A surface that mixes exposed leucines, valines and prolines with serines and charged residues poses a double problem: a binder must cover the nonpolar groups without leaving buried polar groups short of partners. The target here, a bacterial DUF1844 domain-containing protein, presented such a surface across its helices and loops, and the binder was a nanobody (VHH).

Target sequence: MSKKGDGFTMEEEGKQKLSTREAMPKIDFSSFILSLYSSGLVQLGKVEEPSTGKKSVNLDLAQHSIDMIAMLEEKTCGNLTSDEENLLKTLLSELRLAYVEARA

Starting nanobody: EVQLVESGGGVVQPGGSLRLSCAASGFTDDYLPDSWVRQAPGKGPEWVSSIFPRLGYTLYADSVKGRFTISRDNSKNTLYLQMNSLRPEDTALYYCARDLFLLFSSFILYSSQGTLVTVSS

In silico complex, binder last:
């Protein structure tokens, strides 16, 4: 039985496996803002940070992620489909709530 | 530990339908997206569809839009893929995964072993 690395040499394919790029969704506006949302969740400790497998909070980076999505809302005003607009508003609302929770 | 167990694969004629299931056990949060990924013989993995459970938001590869439907029963922690109007090019090993959905890379945190779907006459 191998014990190479941080003890993650078991047969189980799992959460420490690096992904291939061929499995990525096709890029469109919704996928783009969902990826920013996911980064914000990591920075707010809602999901594990991929390289460490641990949750941690970085409020400065989280604020930056929120600011990027808010900037996109401003720059795209009047130019989004209803689905895109609803998604963007939902993602901002979710991240802002998570930010307040992480600060408390 | 988290486990993902898929089922529902089989052989079907073109134009047919199949429904894949993927039952998760262990702790899962509802922030991470659940995905279906497939791998055709001799090809690399191809993303098929994702659902963000907390948002209820779904995404599809262009090749399956209008034919496949992803859904999740949160009370059973089970992911589904309804595949209609199947074509020979849909032949692949299908597996479910939890994915962080990052723009510059795709992390598969947990994946199932896969269920074979064969579409042939």

Residues were numbered sequentially along each chain, not by an antibody scheme. All structures and outcomes came from computation, and none was measured in an experiment.

## Mutant 1: F101→W

F101→W outperformed the starting design in silico and was carried forward. The phenylalanine had rested against target P25, S31 and L34. Tryptophan kept P25 and L34 and, as the nanobody shifted, took over from binder L100 a backbone hydrogen bond to target S38. The larger ring may have seated the loop more favorably.

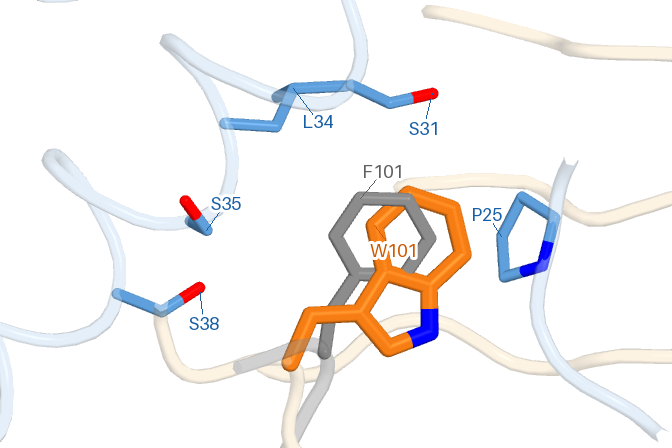
F101→W by target P25, S31, L34 and S38, with the old side chain gray, the new one orange and target residues blue. Each close-up shows one of several predicted models, with close polar atoms joined by dashes; the text goes by what most predictions agree on, which may be fewer bonds.

## Mutant 2: L32→M, W101→S, L102→Q

Combining L32→M, W101→S and L102→Q gave a poorer predicted binder than the best design so far. Methionine still met target V47, but serine lost the tryptophan's packing and backbone hydrogen bond, and glutamine only grazed the target where leucine had lain against S38. Lost nonpolar surface was a plausible cause.

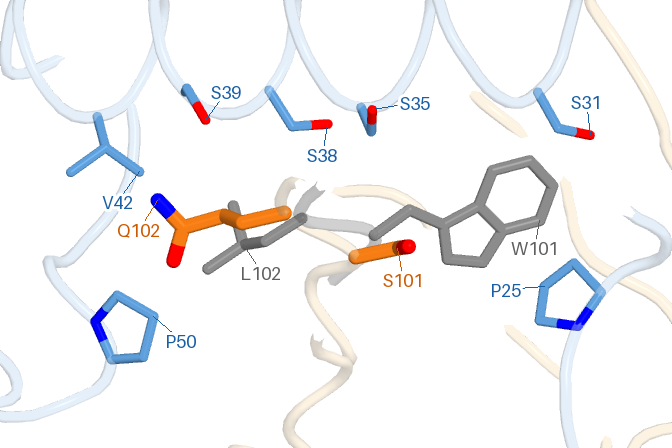
W101→S and L102→Q near target P25, S35, S38 and V42.

## Mutant 3: Y31→D

Y31→D underperformed in silico. Tyrosine had covered target L41 and K46, whereas aspartate scarcely reached K46. A carboxylate might seem a natural partner for lysine, but this patch apparently favored a broad ring, which can lie along both a leucine and the hydrocarbon stem of a lysine.

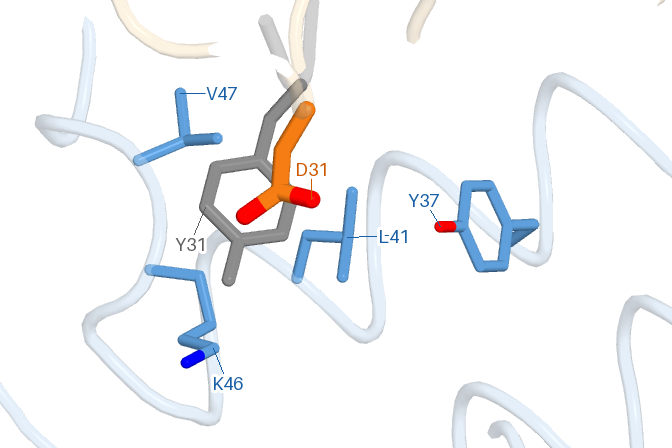
Y31→D beside target L41 and K46.

## Mutant 4: Y31→I, Y57→H

The pair Y31→I and Y57→H made a poorer predicted binder. Isoleucine lost target K46 and only brushed L41. Binder Y57 had hydrogen-bonded to target S30 and D83 while contacting L34 and L87, and the shorter histidine retained just L87. Either loss could have mattered.

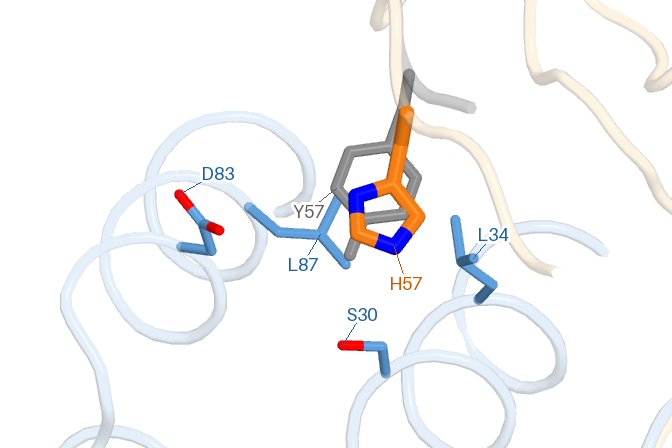
Y57→H among target S30, L34, D83 and L87.

## Mutant 5: F52→Y, L59→Y, W101→F

With F52→Y, L59→Y and W101→F, predicted binding was about unchanged, and mutant 1 remained the best design so far. Binder Y52 stayed on target L34, while Y59 left it and hydrogen-bonded to target D28 and the K26 backbone. However, position 101 also lost L34, and binder Y57 lost its bond to target D83. Gains and losses may have cancelled.

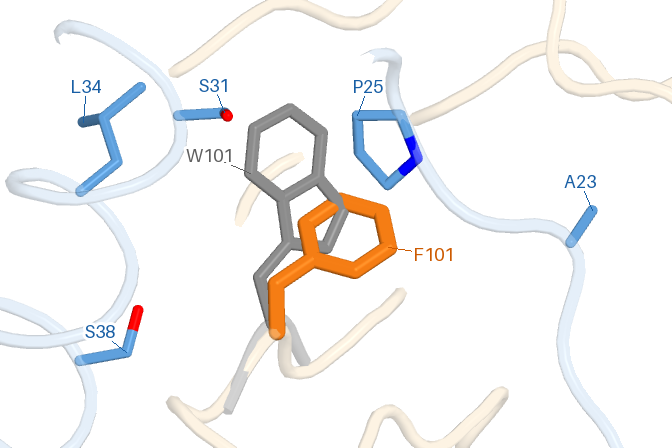
W101→F near target P25, L34 and S38.

## Mutant 6: F52→E

F52→E underperformed by a wide margin in silico. Glutamate still contacted target L34, but placing a charge against leucine probably carried a desolvation cost. The nanobody also moved: binder Y31 and L32 lost their former partners, and binder D30 approached the like-charged target E48.

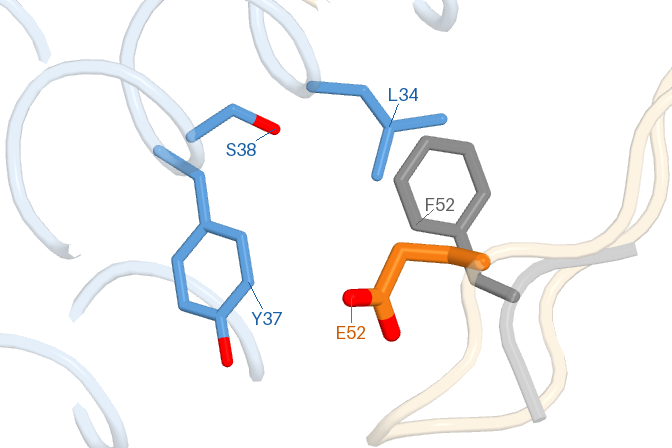
F52→E beside target L34, Y37 and S38.

## Mutant 7: S106→I, F107→Y

S106→I with F107→Y produced a better predicted binder, which became the best design so far. Serine had contacted target M24; isoleucine instead lay against L18 and P25, with a main-chain hydrogen bond to L18. Tyrosine kept the phenylalanine's contact with target P50, added K17 and hydrogen-bonded to E11. Together they seemed to engage the target's N-terminal region more fully, although their contributions were not separated.

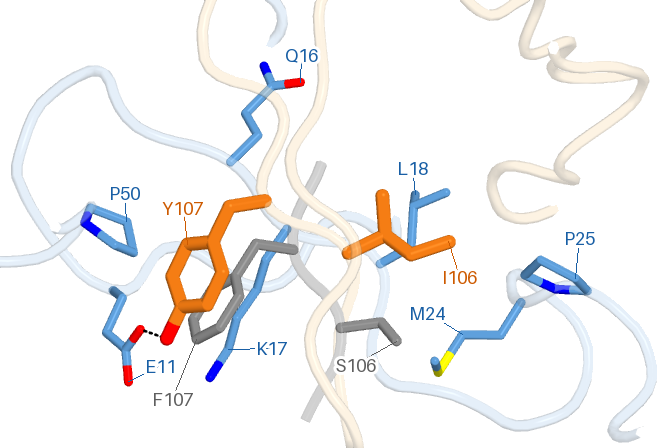
S106→I and F107→Y with target E11, K17, L18, P25 and P50.

## Mutant 8: Y31→H, L32→R, L100→S

The mutant bearing Y31→H, L32→R and L100→S underperformed mutant 7 in silico. Arginine kept target V47 and added a salt bridge to E48. Histidine, however, lost target L41, and serine gave up most of the leucine's contact with target S38, V42 and P50. The new charge pair apparently could not repay the lost packing.

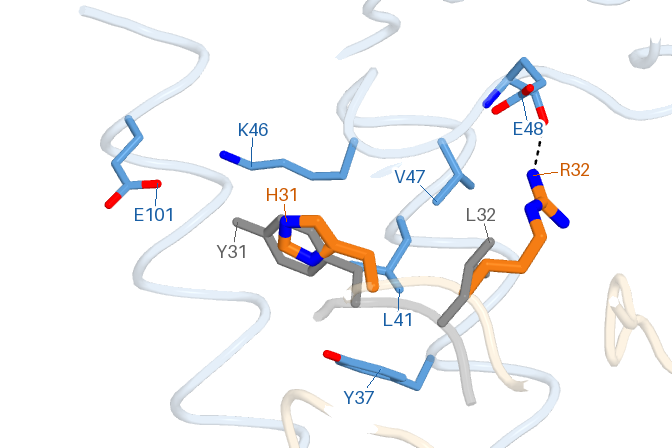
Y31→H and L32→R near target L41, K46, V47 and E48.

## Mutant 9: Y57→W, L100→F, I106→D

A poorer predicted binder resulted from Y57→W, L100→F and I106→D. Tryptophan preserved the tyrosine's packing but not its hydrogen bond to target S30, and phenylalanine held only target P50. Aspartate left target L18 and P25 for T20, losing the main-chain bond. Any of the three could have contributed.

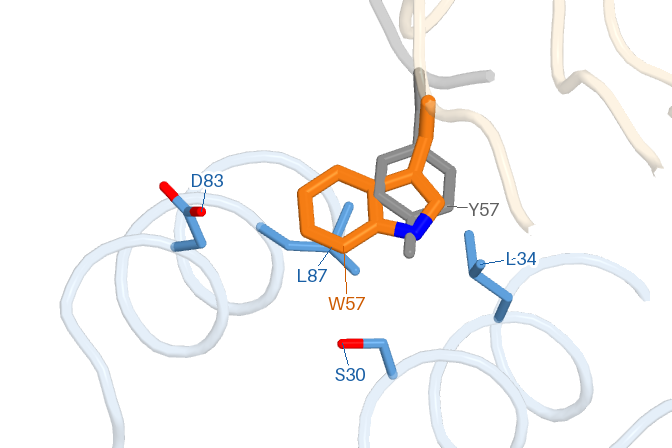
Y57→W among target S30, L34, D83 and L87.

## Mutant 10: Y31→G, L100→T, L103→I

Y31→G, L100→T and L103→I together gave a far poorer predicted binder. The original residues had covered a largely nonpolar set of target side chains, including F32, L41, V42 and P50. The mutant could not be placed reliably on the target, so no new contacts were available to explain the result.

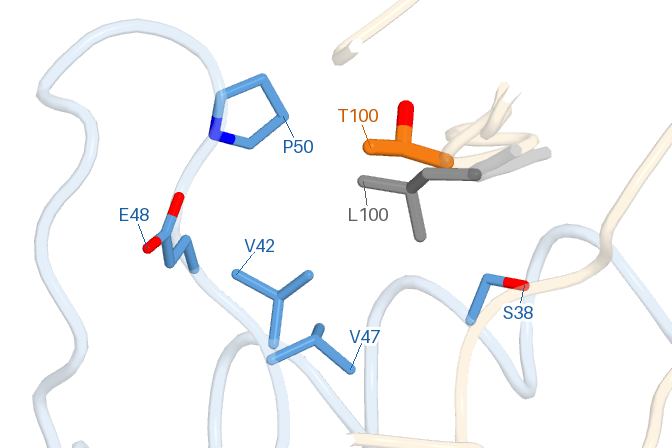
L100→T with target S38, V42 and P50.

## Mutant 11: L32→M, W101→E

L32→M with W101→E severely underperformed in silico. Methionine preserved the contact with target V47. Glutamate kept only target P25, losing S31, L34 and the backbone hydrogen bond to S38. A charge on the surface that the indole had covered was the likelier cause, although it was not tested alone.

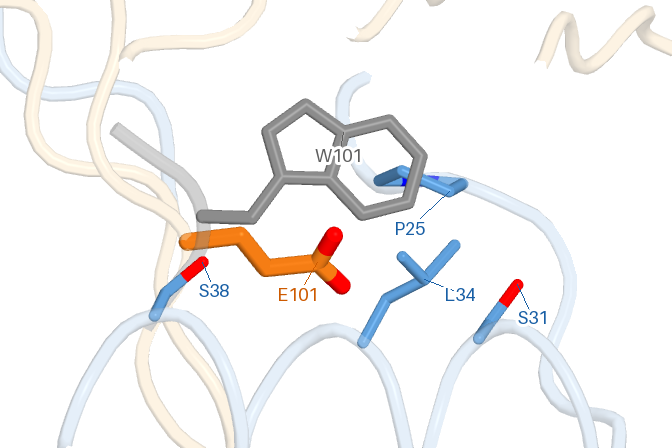
W101→E beside target P25, S31, L34 and S38.

## Mutant 12: Y31→D, S105→T

Pairing Y31→D with S105→T yielded a poorer predicted binder. Aspartate made only glancing contact with target L41 and K46, and position 105 moved from target S19 to K17. The loss at position 31 resembled that in mutant 3.

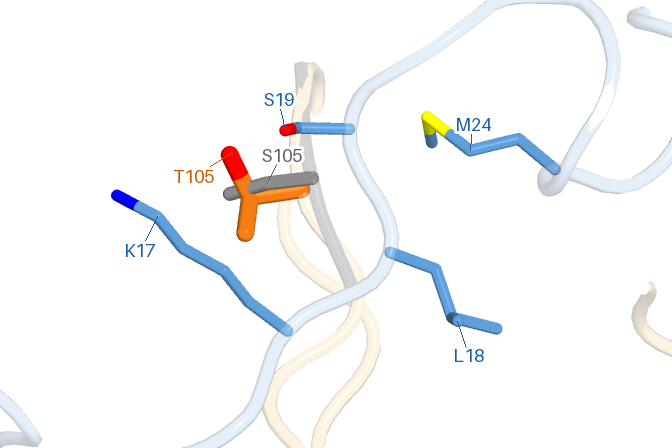
S105→T near target K17 and S19.

## Mutant 13: S105→T

S105→T alone performed about as well in silico as the best design so far and was not kept. It again traded target S19 for K17, with no changes elsewhere. This pointed to Y31→D as the liability in the preceding mutant.

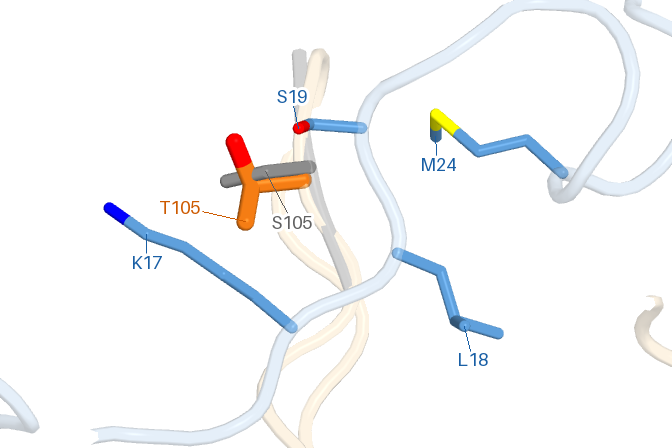
S105→T with target K17, L18, S19 and M24.

## Mutant 14: Y31→V, F52→V, W101→T

The combination of Y31→V, F52→V and W101→T was a much poorer predicted binder. The valines still reached target L41 and L34, but K46 was lost, and threonine only skimmed the surface, without the backbone bond to target S38. Small branched side chains probably could not fill the space left by three aromatic residues.

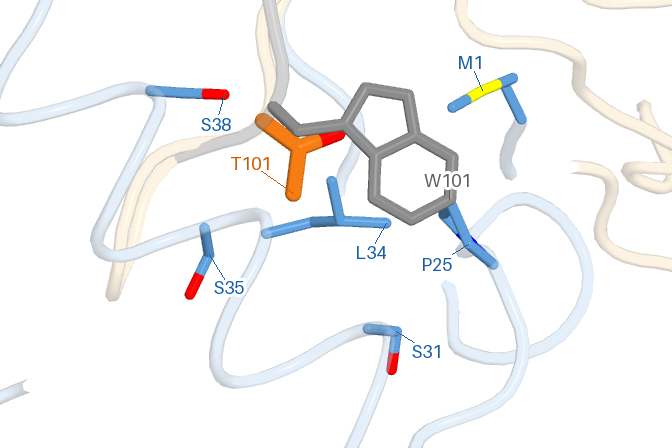
W101→T near target P25, S35 and S38.

## Mutant 15: L55→Y

L55→Y left predicted binding essentially level and was not carried forward. Leucine had contacted target Y37 and L91. Tyrosine added L34, L87, T90 and E94, with hydrogen bonds to Y37 and E94, while some contacts elsewhere were exchanged. The contacts did not explain why this richer network brought no gain.

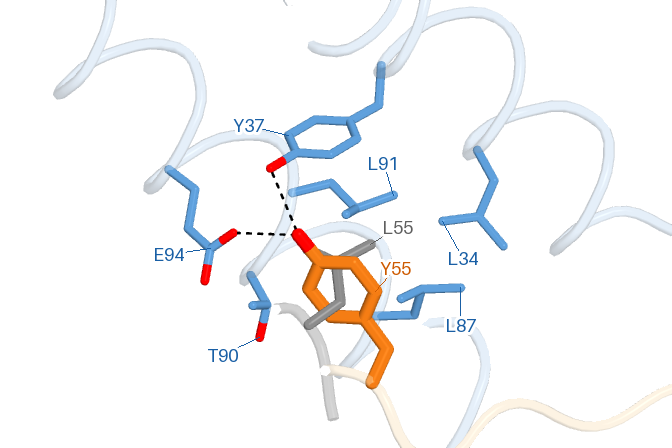
L55→Y among target Y37, T90, L91 and E94.

## Mutant 16: L32→G, P53→V, S105→T

L32→G, P53→V and S105→T jointly outperformed mutant 7 in silico, and all three were kept. Glycine gave up target V47, position 53 had no stable contact before or after, and threonine again moved to target K17. Elsewhere, binder D29 gained a salt bridge to target K55, and binder L55 reached target T90 and E94. Since S105→T alone had been neutral, adding a glycine and removing a proline may have let the loops settle differently.

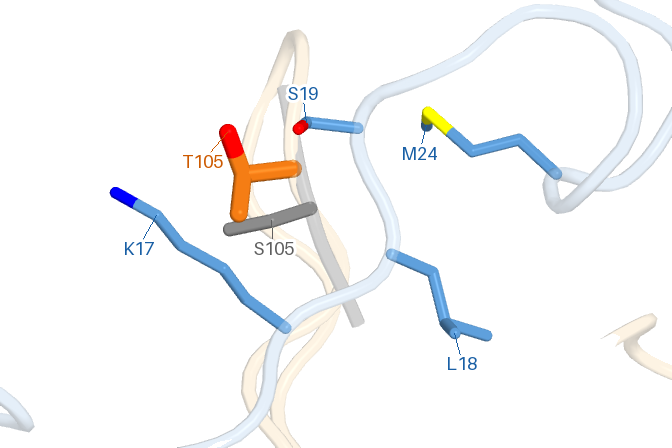
S105→T beside target K17, L18 and S19.

## Mutant 17: Y31→D, L109→I

Y31→D with L109→I underperformed the best design so far in silico. Aspartate retained target K46 but lost L41, while position 109 was marginal to the interface with either side chain. Binder D29 also lost its salt bridge, and binder I108 its packing against target L18. The missing tyrosine was again the likelier cause.

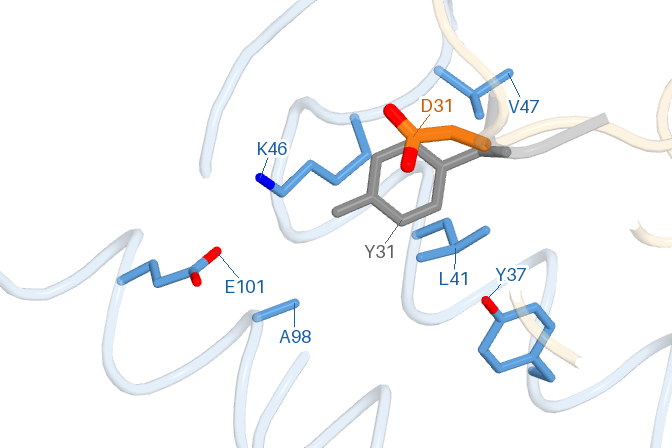
Y31→D near target L41, K46 and V47.

## What the target wanted

Mutant 16 was the best overall and a far better predicted binder than the start, with a confidently modelled interface. It carried L32→G, P53→V, F101→W, S105→T, S106→I and F107→Y.

Final nanobody: EVQLVESGGGVVQPGGSLRLSCAASGFTDDYGPDSWVRQAPGKGPEWVSSIFVRLGYTLYADSVKGRFTISRDNSKNTLYLQMNSLRPEDTALYYCARDLWLLFTIYILYSSQGTLVTVSS

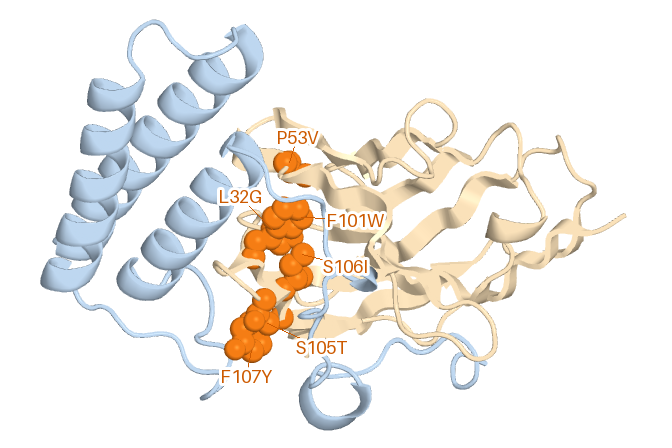
The final complex, with the target pale blue, the binder pale orange and side chains that differ from the start as orange spheres.

The predictions favored aromatic side chains at several binder positions: tryptophan at 101 over target P25 and S31, tyrosine at 31 across L41 and K46, and an uncharged ring at 52 against L34. Binder Y57, which combined packing with hydrogen bonds to target S30 and D83, and binder L100, against target V42 and P50, also appeared worth keeping, although both were changed only alongside other residues.

Along the target loops, the favored pairing was binder I106 on L18 and P25 with Y107 on K17 and P50. Binder positions 55 and 105 tolerated the alternatives tried, and position 32 needed no side chain in the final combination.

The predictions argued against aspartate at 31 and glutamate at 52 and, less directly, against acidic residues at 101 and 106 or small polar ones at 100 and 101. Overall, they favored keeping the nonpolar patches covered, since extra hydrogen bonds or salt bridges did not reliably make a better predicted binder.